Reading an Antibody Interface on Thioredoxin

A methionine on a helix of thioredoxin, a small redox protein, sits where the two chains of an antibody Fv meet their target. Every structure and binding effect here is predicted by computation, and none is measured.

Target: MIKVMSPSALEEQTKERALVVFSAPAWCAPCRALKPHVEALSNEVDYPVVDVDIDEAEAIRVMYDVMSVPRIYEFVNGEPVRELKGRTILALRTELAAE

Starting Fv: VH: EVKLHQSGAELVNPGASVKISCKAPGYNPLNNWMEWVKQRPGHGLEWIGEIDLSDGETNYNEKFKDKATFTADTSSNTAYMQLSSLTSDDSAVYYCAKRRLLYWGQGTTVTVSS VL: DIELTQSPSSMYASLGERVTITCKASQDISKDLNWFQQKPGKSPKTLIYHSKDLMDGVPSRFSGSGSGQDYSLIISSLEFEDMGIYYCLQLNSLPRTFGGGTKLELK

The two are predicted to dock like this:
């Protein structure tokens, strides 16, 4: 996974297709449980899978109005277009295949 | 960059109503609030209110609750603002905006004839 | 409603000059303040959000600072394209409210 901490770095990684994972690993147990699945997914796909820690990336949290974690979004051309609800690699594969 | 497209300028009679549209480029699953702002020379900018394009929930500035009515068409990502009982005080440029007023539409000029 | 008082209401400045515009809120707004620029006949363009964070594509000569009730927009070295009207906007509470604007003119 690719860790980003600024809006400009996020824009660079999401210029085309990307997955963006918003998390807060210091206090969010579901985020820590999700991490192995999104790490494994990042090794299977040919686009960036981006890690955003909302406690470290305050400018990103404010810009995108992130209110809860974990959240997984598909980005296209710098914009979120779909929220993914899967929390296992199998569920995420199924969602990504459905388009 | 979010590009918002508003409907064209309106010349209307006193006492009539007008409906302004604002189209967003797509559904944003993180934040779908559309906000409306009035700008008049000498009166600055005034926030009219907002509507959530996902479910139609609204927040109105108390000053405008009897003047403005928000609606939305979720399928086209289009918000509407209707202004009723028009007077010369309603002559202004009206903006839509998204993402907590980060991105602004091009504006719609409403002119109420006397 | 939260009042925002901008200072100055207008000013003249020379190319290359450092420009400071202030915005004072009637209560603590917890850095939930944006700055935007408007040129004649054009729609607003956001420069800074969350008191200090630059929008993408905004030149680095623009900066913002502040906390609590007191906020500033700074242009480190004025350029001709920076002429226009600057506004602050608070997002801490509904209704959203705006400063009265600062008209920046070349001289």

Numbering runs sequentially along each chain. Residues marked VH or VL belong to the antibody, and all others to thioredoxin. Each candidate is made from, and compared with, the best design so far, called the parent.

(1) With VL p.His50Ala + p.Asp53Thr, the complex is predicted to form less readily. In the parent, these CDR-L2 residues rest against a target helix, VL His50 on Glu58 and Val62, and VL Asp53 on Ala59. The candidate has no reliable placement, so neither mutation can be singled out.

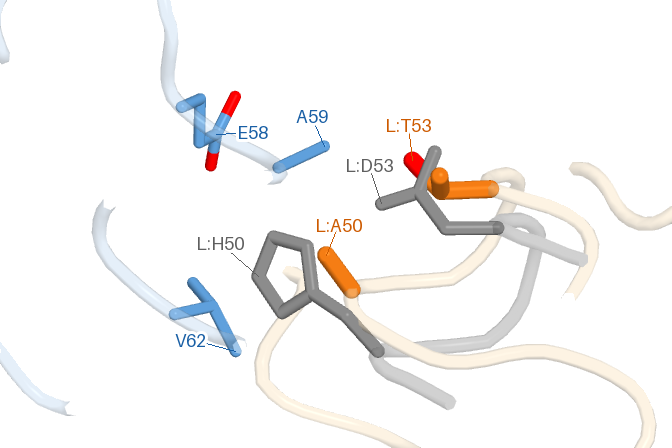
VL p.His50Ala + p.Asp53Thr near target Glu58, Ala59 and Val62, with old side chains gray, new ones orange and target residues blue. The close-ups each come from a single predicted structure, whose polar contacts are dashed; the discussion ignores those that don't recur across predictions.

(2) The VH p.Leu30Tyr candidate is expected to bind less avidly than the parent. This CDR-H1 leucine nestles against Tyr64, Tyr73 and Pro80. Tyrosine yields no dependable docking, perhaps because its rigid ring is too bulky here.

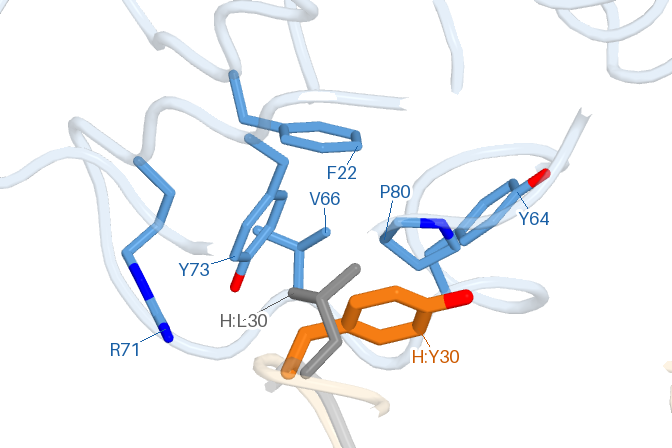
VH p.Leu30Tyr among target Phe22, Tyr64, Tyr73 and Pro80.

(3) VL p.Asp53Phe looks, in the model, like a far better binder than the parent. Aspartate touches only Ala59, whereas phenylalanine covers Glu58 too. Replacing a negative charge near that glutamate with a broad nonpolar face plausibly explains the gain. Although VH Asn31 loses its hydrogen bond to Asp65 and VL His50 leaves Glu58, this becomes the parent.

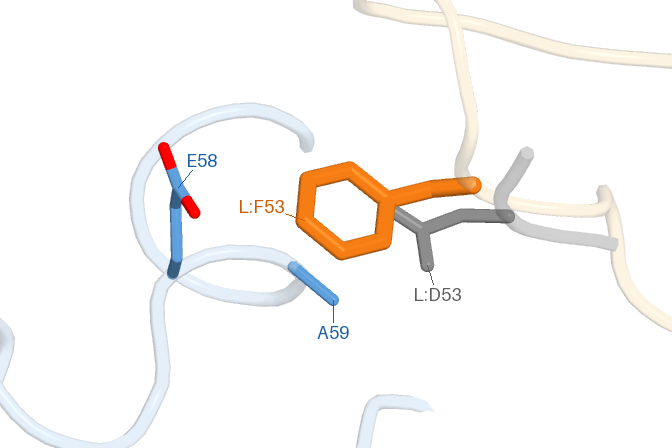
VL p.Asp53Phe beside target Glu58 and Ala59.

(4) Predicted affinity after VL p.Tyr49Pro + p.Phe53Leu stands far below the parent's. The framework residue VL Tyr49 hydrogen-bonds to the Ala59 backbone and lies against Ala59, Val62 and Met63; proline keeps none of this. VL Leu53 trades Glu58 for Val62. Both mutations remove aromatic rings from the helix, and either may be costly.

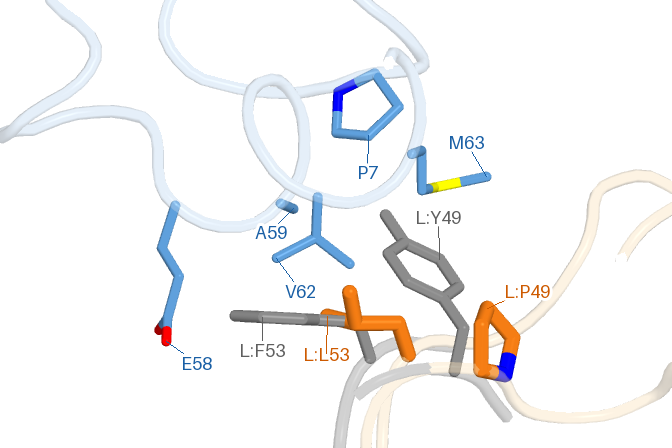
VL p.Tyr49Pro + p.Phe53Leu with target Glu58, Ala59, Val62 and Met63.

(5) With VH p.Tyr27Thr + p.Asn32Pro, the complex is predicted to form more readily. VH Tyr27 only grazes Pro80 and Val81, and neither new residue holds a contact. However, VH Val2 now touches Glu79, VH Asn28 hydrogen-bonds to it, and VH Leu30 reaches Phe22, suggesting that CDR-H1 settles differently. Both mutations are carried forward.

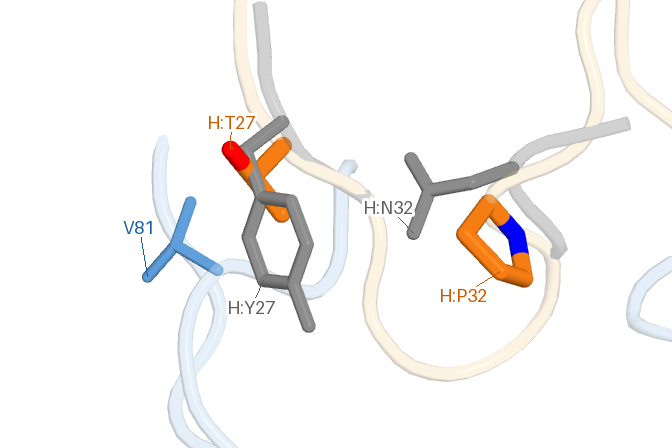
VH p.Tyr27Thr + p.Asn32Pro near target Val81.

(6) The VL p.Tyr49Trp candidate is expected to bind far less avidly than the parent. Tyrosine bonds to the Ala59 backbone while covering Val62 and Met63. Tryptophan is larger and lacks the hydroxyl, and no trustworthy complex emerges. Aromatic character alone seems insufficient.

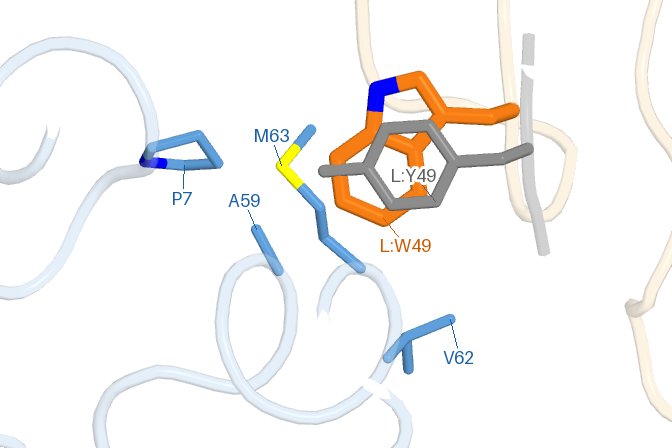
VL p.Tyr49Trp with target Pro7, Ala59, Val62 and Met63.

(7) The candidate with VH p.Pro29Phe + p.Leu102Ile and VL p.Tyr49Phe + p.Met55Ser is modelled as a far worse binder. VH Phe29 gains Glu83 and a backbone hydrogen bond to Tyr73, but gives up Pro80 and Val81. VL Phe49 stays on the helix without its hydrogen bond. VH Ile102 keeps the contact with Met63, while VL Ser55 loses a faint one. The cost cannot be divided among them.

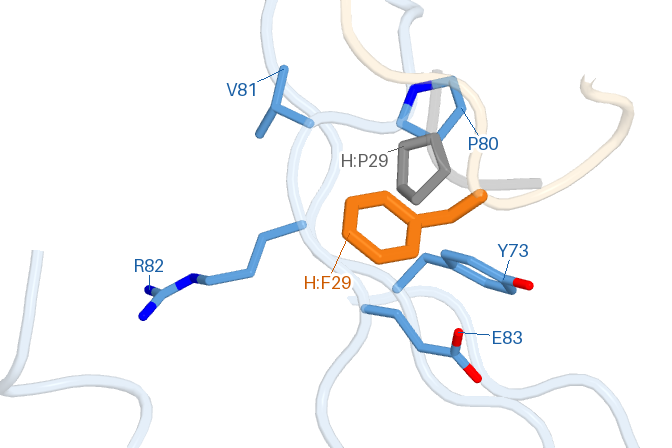
VH p.Pro29Phe with target Tyr73, Pro80, Val81, Arg82 and Glu83.

(8) Predicted affinity after VH p.Thr27Tyr and VL p.Phe53Tyr is about level with the parent's. VL Tyr53 keeps the ring's contacts and adds a hydrogen bond to Glu58. VH Tyr27 again brushes Pro80 and Val81, and VH Asn28 loses its bond to Glu79. Gains and losses may cancel, and the parent stays.

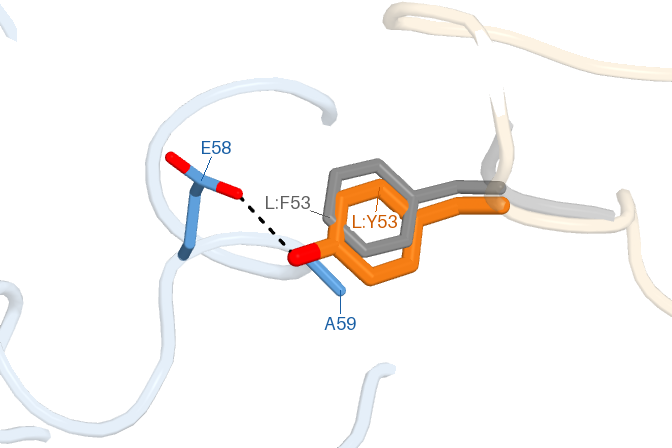
VL p.Phe53Tyr beside target Glu58 and Ala59.

(9) With VH p.Thr27Asp + p.Pro29Asn and VL p.Tyr49Arg + p.Asp56Phe, the complex is predicted to form far less readily. The mutations remove a negative charge near Glu11, but also replace VH Pro29 and VL Tyr49, both extensively engaged. Without a credible placement, the new contacts cannot be read.

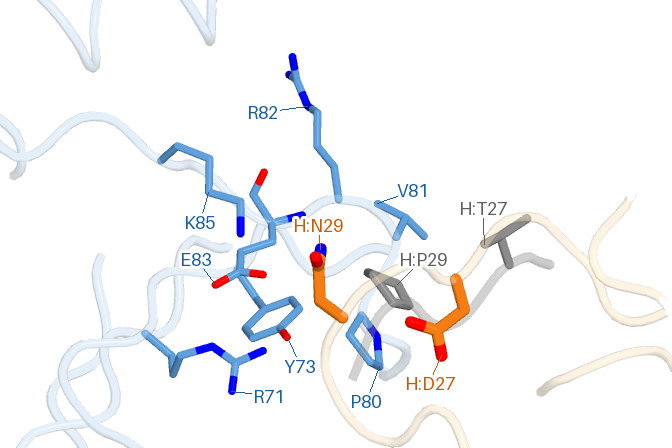
VH p.Thr27Asp + p.Pro29Asn near target Tyr73, Pro80, Val81 and Arg82.

(10) The VH p.Leu30Met + p.Arg99Tyr candidate is expected to bind less avidly than the parent. Methionine keeps the leucine's contacts except Val66. In CDR-H3, VH Arg99 hydrogen-bonds to the Met63 backbone, touches Tyr64 and forms a salt bridge with Glu79; tyrosine merely leans on Met63. Those polar losses are a plausible cause, though not isolated.

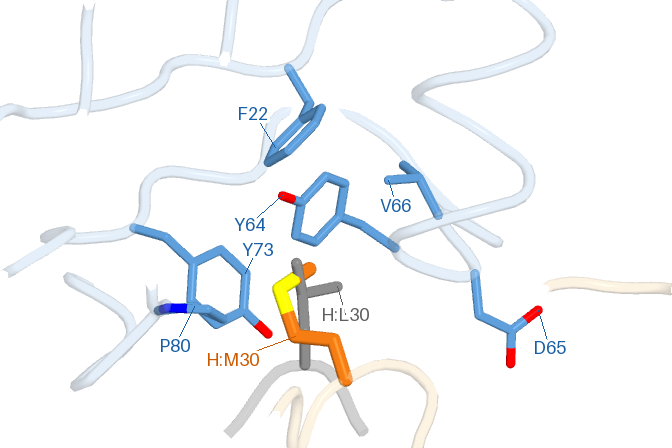
VH p.Leu30Met among target Phe22, Tyr64, Val66, Tyr73 and Pro80.

(11) The candidate with VH p.Trp33Arg + p.Gly56Asn and VL p.Ile29Val + p.Asn92Lys looks, in the model, like a better binder. None of these positions holds a lasting target contact before or after. VH Asn31 gains a hydrogen bond to the Tyr64 backbone and VH Val2 leaves Glu79, but the contacts do not clearly explain the result. All four mutations join the parent.

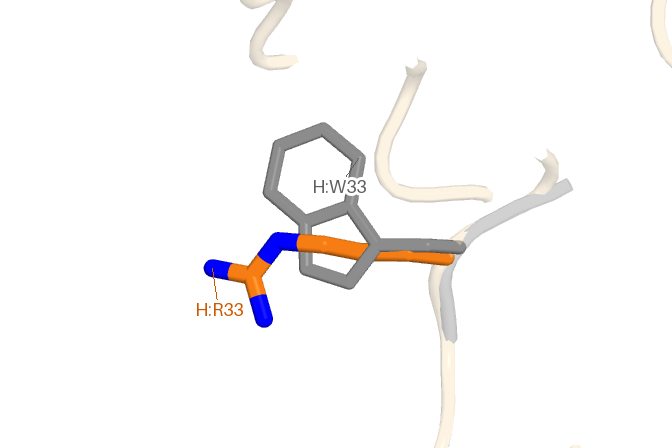
VH p.Trp33Arg, with no target residue close enough to draw.

(12) Predicted affinity after VH p.Pro29Phe alone stands far below the parent's. Proline fits against Tyr73 and the strand residues Pro80, Val81 and Arg82. Phenylalanine keeps only Tyr73 and Val81, and neighbouring VH Asn28 lets go of Glu79 and Pro80. Proline's compact ring probably both fits the surface and shapes the loop.

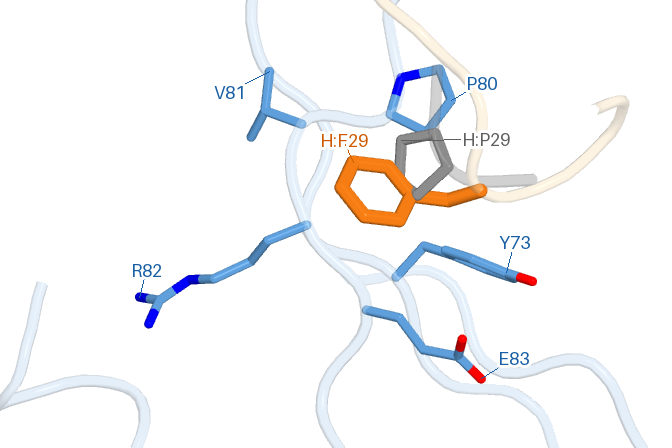
VH p.Pro29Phe facing target Tyr73, Pro80, Val81 and Arg82.

(13) With VH p.Arg100Asn, the complex is predicted to form about as readily as before. A hydrogen bond replaces this CDR-H3 residue's salt bridge to Asp65. That aspartate also gains a salt bridge from VH Arg33 and a hydrogen bond from VH Asn31, which may compensate. The parent is retained.

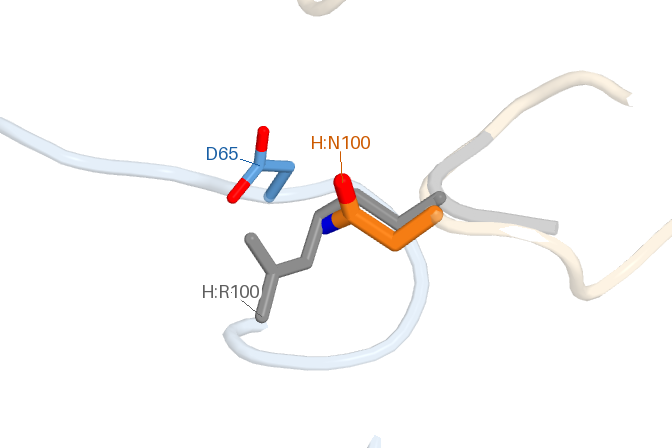
VH p.Arg100Asn beside target Asp65.

(14) The VH p.Thr27Ser + p.Asn31Phe candidate is expected to bind far less avidly than the parent. Serine only skims Pro80. Phenylalanine rests on Tyr64 but cannot replace the asparagine's hydrogen bond to its backbone. VH Leu30 also loses Phe22 and VH Leu102 loses Met63, suggesting a wider disturbance.

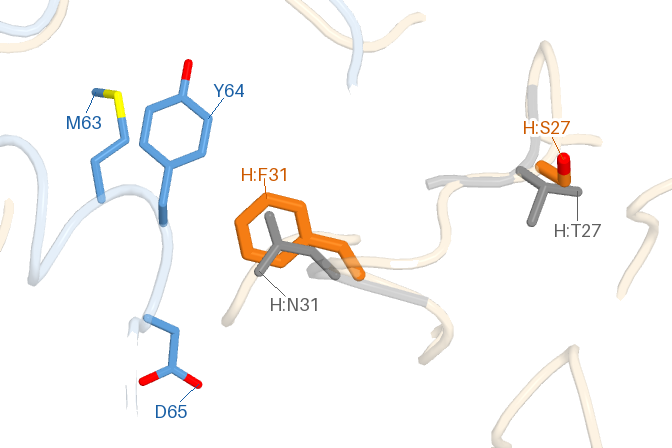
VH p.Thr27Ser + p.Asn31Phe near target Met63, Tyr64 and Asp65.

(15) The candidate with VH p.Asn28Ile and VL p.Tyr49Ala + p.Lys52Arg + p.Phe53Leu is modelled as a far worse binder. VH Ile28 abandons Glu79 and Pro80 for Val81 and Arg82, while VH Pro29 loses most of its contacts. VL Ala49 scarcely reaches Met63, and VL Leu53 keeps only Ala59. New salt bridges, from VL Arg52 to Glu58 and VH Arg33 to Asp65, apparently cannot repay these losses.

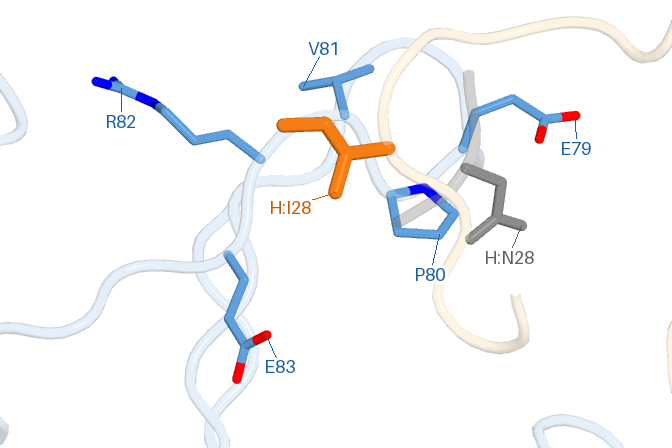
VH p.Asn28Ile along target Glu79, Pro80, Val81 and Arg82.

The best design is candidate 11, which has a confidently modelled interface and is predicted to bind far better than the start. It carries VH p.Tyr27Thr + p.Asn32Pro + p.Trp33Arg + p.Gly56Asn and VL p.Ile29Val + p.Asp53Phe + p.Asn92Lys.

Final Fv: VH: EVKLHQSGAELVNPGASVKISCKAPGTNPLNPRMEWVKQRPGHGLEWIGEIDLSDNETNYNEKFKDKATFTADTSSNTAYMQLSSLTSDDSAVYYCAKRRLLYWGQGTTVTVSS VL: DIELTQSPSSMYASLGERVTITCKASQDVSKDLNWFQQKPGKSPKTLIYHSKFLMDGVPSRFSGSGSGQDYSLIISSLEFEDMGIYYCLQLKSLPRTFGGGTKLELK

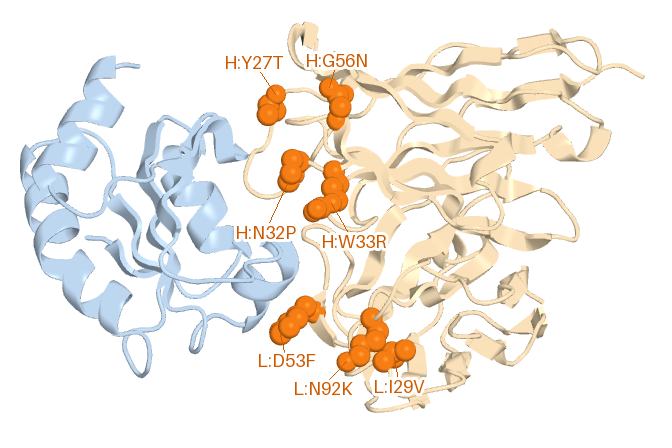
The final complex, with thioredoxin pale blue, the Fv pale orange and side chains that differ from the start as orange spheres.

Along the target helix, the predictions favor an aromatic ring at VL 53 over Glu58 and Ala59, and tyrosine at VL 49, bonded to the backbone and covering Val62 and Met63. Around Tyr73 and Pro80, they favor compact nonpolar residues, proline at VH 29 and leucine at VH 30.

They also appear to favor polar partners at VH Asn28, Asn31 and Arg99 for Glu79 and the backbones of Tyr64 and Met63, respectively, though these positions change only in combinations. Asp65 accepts either arginine or asparagine at VH 100. The things to avoid are aspartate at VL 53, bulky rings at VH 29 or 30, and replacing VL Tyr49, since every candidate lacking it is predicted to bind far worse.